# Nanobody mutations against hemerythrin

The target was hemerythrin from Magelona berkeleyi.

Target sequence: MPSYKCPEPYVWDCSFRTFYQQIDEDHKGLFLATFTVAAFPFSKSALKNLNAVMIQHFVNEENIMKRAEYVGFPEHKKIHDEFLAKLAGFSCPVGQGDIDFAKQWLVDHVKNIDFKYKRQL

Starting nanobody, numbered sequentially along the chain: QVQLVQSGGGLVQAGGSLRLSCAASVRTYSLYAVGWYRQAPGKQRELVADITDLGDTDYADSGKGRFTISRDNAKNTVYLQMNRLKPEDTAVYYCHAVLAGETPQYAWGQGTQVTVSS

The predicted pose of the binder on its target:
């Protein structure tokens, strides 16, 4: 799968737009939460928040996929579950490798995986 | 560009207290996460305390039990209450924030001198 360039500063921009309002607003929040862990790697509070918003976003997105009967939903959910397991393993201070992984994962997930459901939800 | 405006600080005797404040310069931006840092002459800037928008807090060992970080969402302001101050707390104190708004951004406050005399 292609790897996309992370924006600098690490902020959602229009290239990430799926054109589903709830999903796009969720994604803005994910970028903000990831940005915050990168700014405050010693903060248990920032990491807890990133986990919480990611879980909530995945629930929201998966419900949208289920209601639309999106054929790719089972494979998409597996990707979500695997990432949550990796994220749950982060601890403070969050290492630069883990920060870089989370940043790159989110960018690539939106553009490689989420974009597959465009016009199908 | 949105700025952070700090207030408080100054000269205080050992054992005294000060409260520092940090606010966004415009009301359309909220303080998503705020950390207080300090830098003494010749030393690296170090984290003292931080708070998230949900109110969760963390403290560095140097101020734990003496310093309290808090937020007032209605005033879009974060505070650092510093009690039982020691000469070792003498430094320039900076707030650093992730600002949420139309375009999220990092910002640093201008810094405020805290001087604790014996």

All structures and outcomes here were computed rather than measured, with each effect judged from a predicted interface.

## A33M

A33M, in the binder's CDR1, was strongly favored by the calculation. Ala33 had reached only the target's Phe40, whereas Met33 also packed against Thr36 and Ala46, suggesting that its long, flexible side chain filled spare room. The binder's Asp50 gained a hydrogen bond to target Ser45, and its Val98 reached Phe40. Binder Asp56 lost its Ser45 contact and its salt bridge with target Lys48, yet this mutant became the working design.

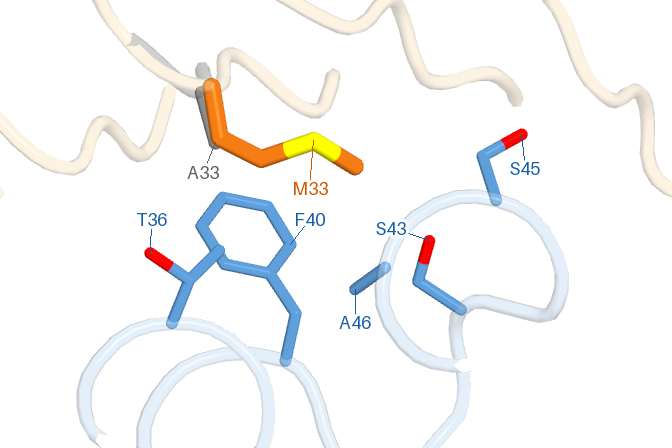
A33M with target Thr36, Phe40, Ser43, Ser45 and Ala46; close-ups show the old side chain in gray, the new in orange and target residues in blue. Throughout, dashed lines are the polar contacts of just the one model drawn; only those that persist from model to model count as bonds in the text.

## G35D

The calculation heavily disfavored G35D, also in CDR1. Gly35 had only grazed the target's Phe40, and Asp35 pressed against it, probably putting a charge where water could not easily reach. Met33 picked up a contact with target Ser45, while the binder's framework Leu47 lost one with target Phe42. Glycine stayed.

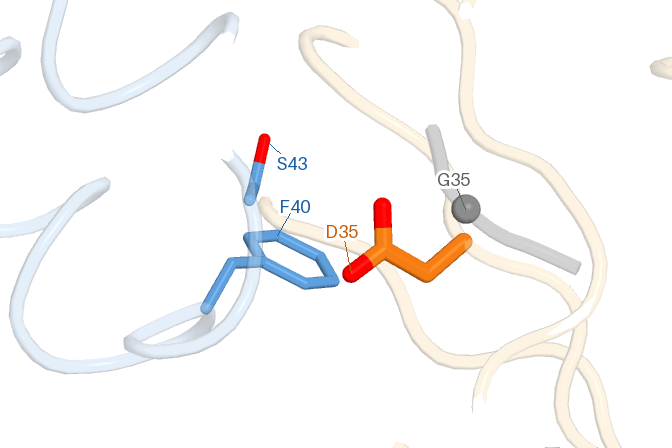
G35D beside target Phe40 and Ser43.

## Y32D

Y32D in CDR1 was disfavored and discarded. Tyr32 had lain against the target's Leu32 and Thr36 and formed a hydrogen bond with Asn49. Aspartate kept only a faint contact with Leu32, apparently too short and polar to replace either the ring or its hydroxyl.

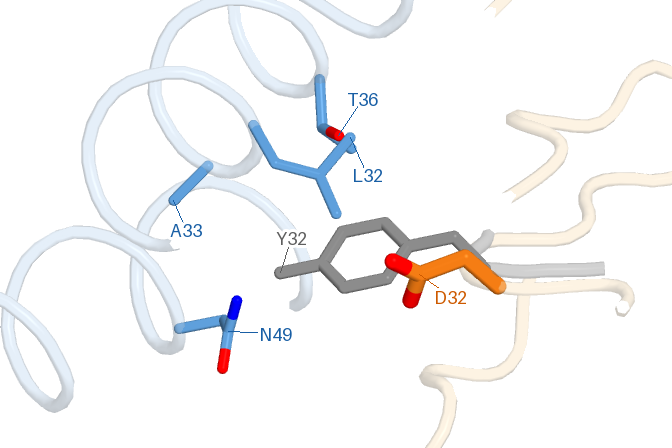
Y32D with target Leu32, Ala33, Thr36 and Asn49.

## D50F + D58H

The CDR2 pair D50F + D58H was strongly disfavored, and the nanobody adopted a different pose. Asp50 had hydrogen-bonded to the target's Ser43 and Ser45, and Asp58 had rested on Lys44. Now Phe50 lay against target Asp81, Glu82 and Ala85, with His58 just brushing Glu82. Losing the serine bonds may have unseated the binder, but the mutations were not tested separately. Neither was kept.

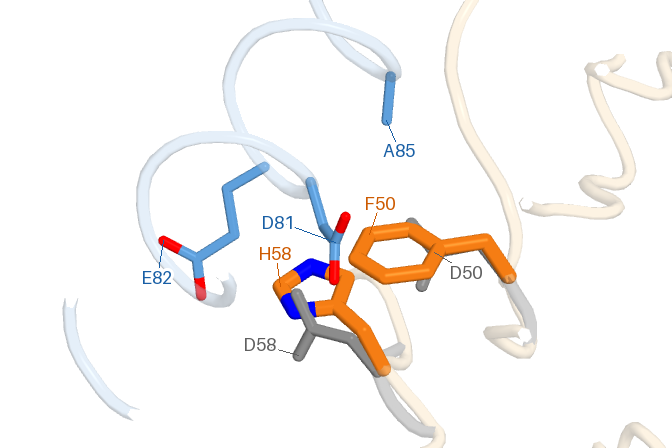
D50F + D58H near target Asp81, Glu82 and Ala85, with the old binder laid onto the new pose.

## D50T

The calculation disfavored D50T. The hydrogen bonds to the target's Ser43 and Ser45 both disappeared, leaving Thr50 only marginally in contact with Ser43. A single hydroxyl on a shorter side chain seemingly could not bridge two serines as the carboxylate had, and Asp50 remained.

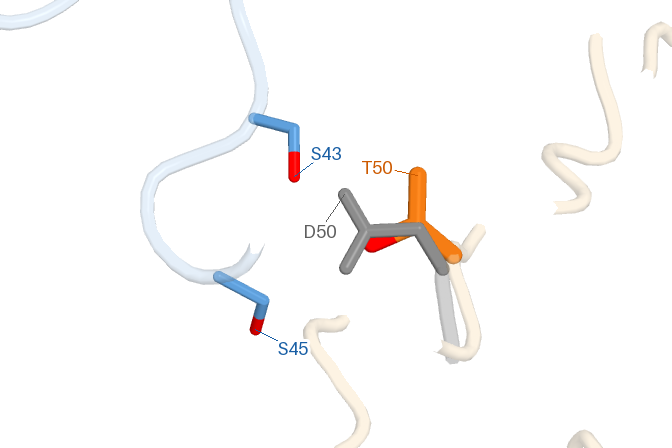
D50T with target Ser43 and Ser45.

## M33I

M33I was disfavored, so methionine was retained. Isoleucine met the same target residues, Thr36, Phe40 and Ala46, and the contacts alone did not explain the difference. Its branched side chain may have fitted less comfortably than the unbranched methionine.

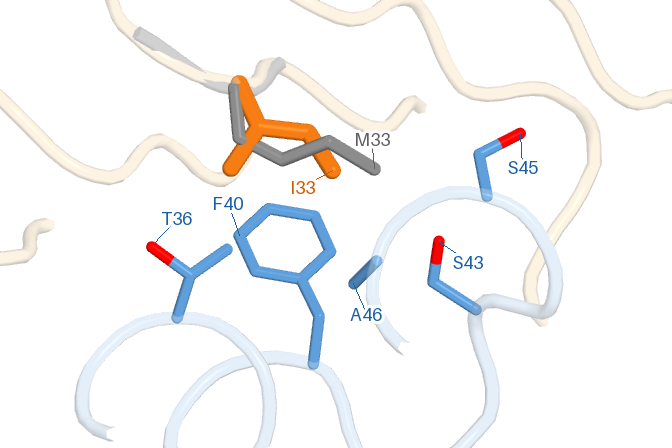
M33I among target Thr36, Phe40, Ser43, Ser45 and Ala46.

## L54G + D58G

L54G + D58G, both in CDR2, was favored by the calculation and became the working design. Position 54 had no lasting target contact with either residue. At position 58, the aspartate's contact with target Lys44 gave way to a light touch of glycine on Ser45. Added flexibility may have helped the loop settle, but the contacts offered no clear explanation, and neither mutation could be credited alone.

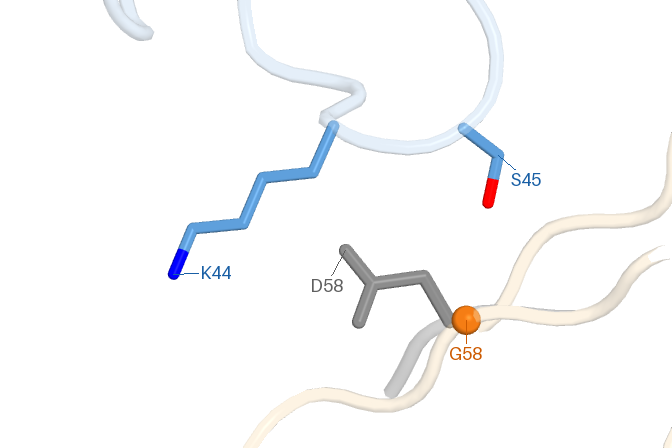
D58G beside target Lys44 and Ser45.

## Y106L

The calculation favored Y106L in CDR3, and it was carried forward. Tyr106 had packed against the target's Phe35 and Ala39, while Leu106 kept only Ala39. The binder's His96 also lost a contact with Ala39. These losses did not account for the improvement, although a smaller nonpolar side chain might have let neighboring residues sit more comfortably.

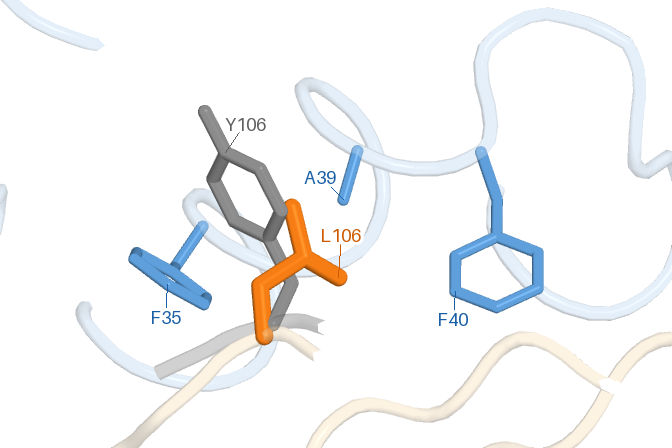
Y106L with target Phe35, Ala39 and Phe40.

## A100F

A100F, another CDR3 mutation, was disfavored. Ala100 had scarcely reached the target's Leu32, and phenylalanine packed against it. Such a nonpolar pairing is usually reasonable, so the contact did not explain the result. The ring may have crowded a residue already engaged by the binder's Tyr32 and Pro104. Alanine was kept.

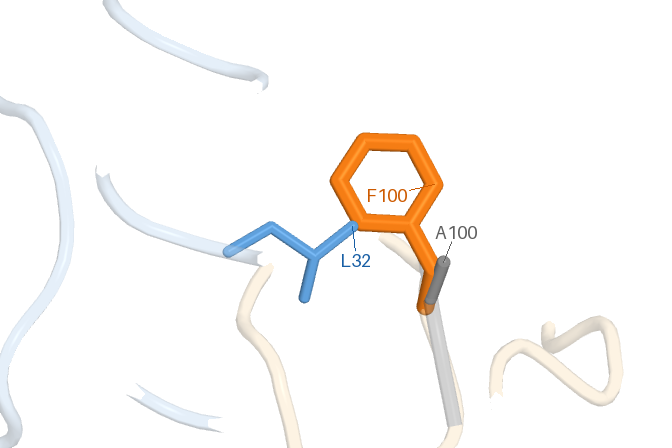
A100F next to target Leu32.

## T52D

T52D in CDR2 was strongly disfavored by the calculation. Thr52 had packed on the target's Ser45, and Asp52 kept that contact while adding a hydrogen bond. However, the binder's Asp50 lost its own bond to Ser45. The two carboxylates plausibly competed for the serine and repelled each other. The working design kept threonine.

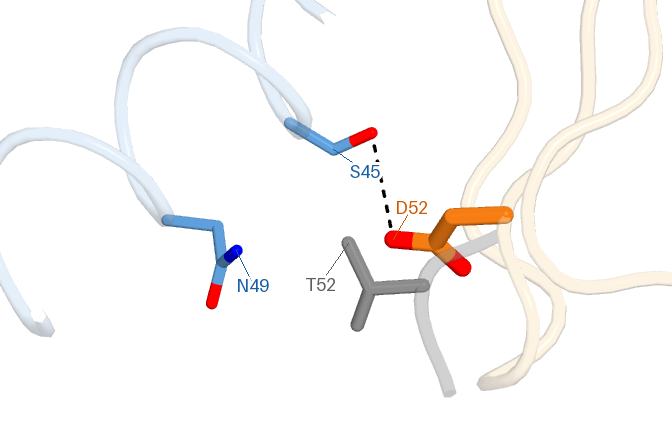
T52D with target Ser45 and Asn49.

## Y32M + Q105I

The calculation strongly disfavored Y32M + Q105I, in CDR1 and CDR3, and both were dropped. Tyr32 had covered the target's Leu32, Ala33 and Thr36 and hydrogen-bonded to Asn49, whereas Met32 only skimmed Leu32. The binder's Met33 also lost target Ala46. Position 105 barely met target Phe35 with either side chain. The tyrosine's removal was the likelier cause, given Y32D, though Q105I could have contributed.

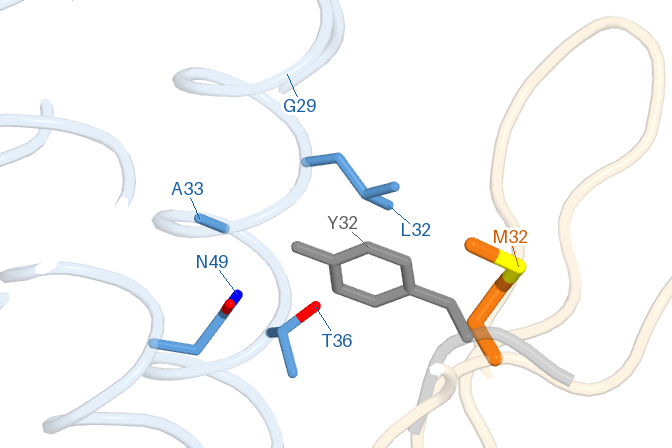
Y32M with target Gly29, Leu32, Ala33, Thr36 and Asn49.

## P104K

P104K in CDR3 was heavily disfavored, leaving proline in place. Pro104 had rested against the target's Val11 and Leu32, but lysine retained only Leu32. Proline's compact ring probably suited this nonpolar patch and stiffened the loop, while lysine brought flexibility and a charge.

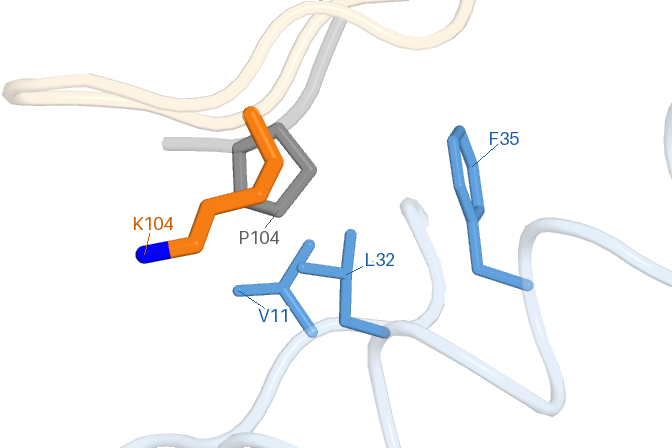
P104K with target Val11, Leu32 and Phe35.

## M33R + Q105V

M33R + Q105V, in CDR1 and CDR3, was strongly disfavored and not adopted. The complex could not be modelled with confidence, so no new contacts could be assigned. Met33 had nestled among the target's Thr36, Phe40 and Ala46, while Gln105 had only brushed Phe35. A bulky, charged arginine in that largely nonpolar site was the more plausible problem, but it was never tested alone.

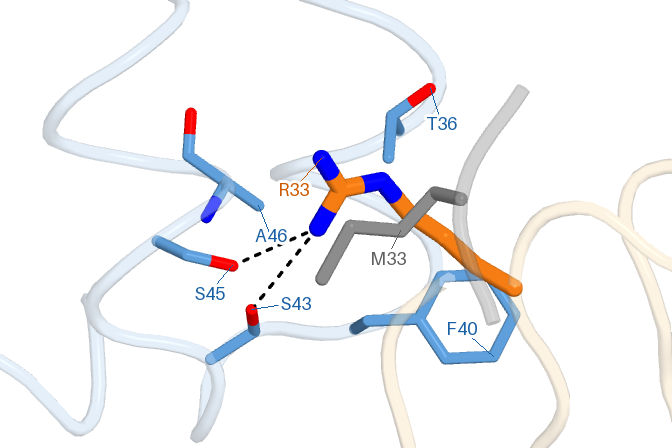
M33R with target Thr36, Phe40, Ser43, Ser45 and Ala46.

## V34I

The calculation disfavored V34I in CDR1, and valine stayed. Both side chains made only glancing contact with the target's Phe40, which left the outcome unexplained. The extra carbon may have disturbed the nanobody's own packing beside Met33.

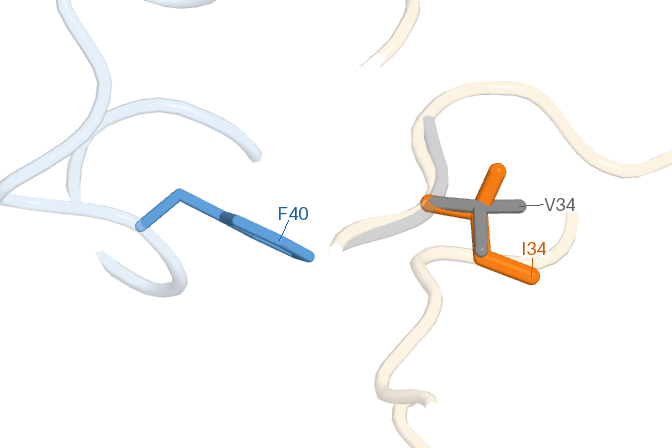
V34I near target Phe40.

## T52S

T52S in CDR2 was disfavored, and Thr52 was retained. Serine still packed on the target's Ser45, so no partner was lost. Threonine's methyl group may have given a closer fit or a steadier orientation, an advantage that both serine and aspartate would lack.

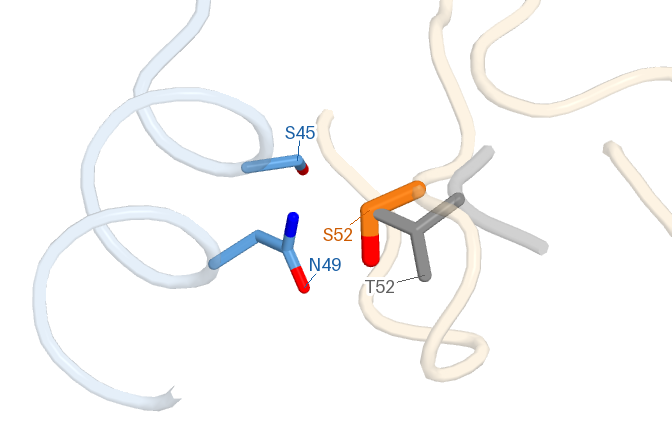
T52S with target Ser45 and Asn49.

## H96N

H96N in CDR3 was disfavored by the calculation, so histidine remained. Both residues packed against the target's Phe40. The contacts did not distinguish them, but an imidazole ring likely offered the phenyl ring a better surface than a small amide did.

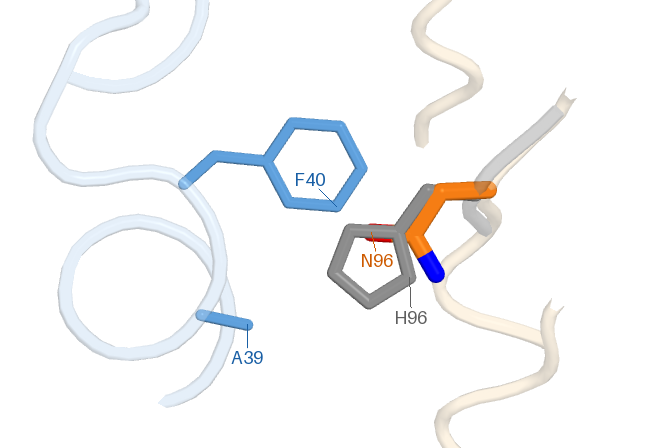
H96N beside target Ala39 and Phe40.

## The final design

The best design overall carried A33M + L54G + D58G + Y106L. The calculation strongly favored it over the starting nanobody and modelled its interface with confidence.

Final sequence: QVQLVQSGGGLVQAGGSLRLSCAASVRTYSLYMVGWYRQAPGKQRELVADITDGGDTGYADSGKGRFTISRDNAKNTVYLQMNRLKPEDTAVYYCHAVLAGETPQLAWGQGTQVTVSS

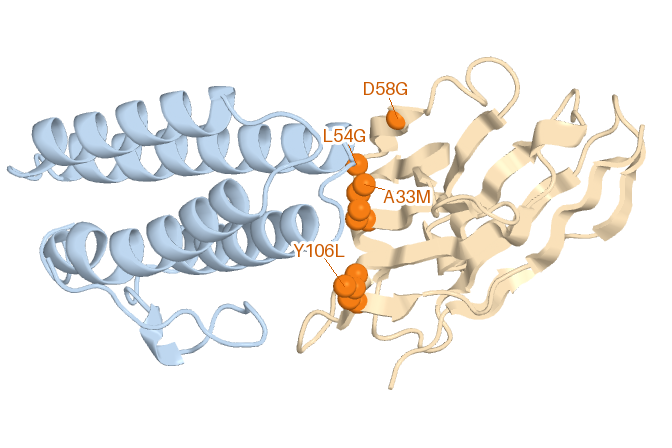
The final complex, with the target in pale blue, the binder in pale orange and the side chains that differ from the start as orange spheres.

## What the predictions favored

The predictions favored nonpolar and aromatic side chains over the target's Leu32, Phe35, Thr36, Ala39 and Phe40. The binder's flexible Met33 spanned Thr36, Phe40 and Ala46, joined at Phe40 by its His96 and Val98. Binder Tyr32 supplied both a ring for packing and a hydrogen bond to target Asn49. In CDR3, Pro104 covered target Val11 and Leu32, and leucine was preferred to tyrosine at position 106, against Ala39.

The target's Ser43 and Ser45 called for well-placed polar partners. The binder's Asp50 bridged both, with Leu47 against Ser43 and Thr52 against Ser45. In the final model, the backbone of binder Gly58 also hydrogen-bonded to Ser45, although glycine there was favored only as a pair with Gly54.

The predictions argued against new charges beside the nonpolar surface, a second carboxylate near Asp50, and added bulk at binder positions 34, 35 and 100. Even conservative replacements of Met33, Thr52 and His96 were disfavored, suggesting that exact side-chain shape mattered more than simply reaching the same target residues.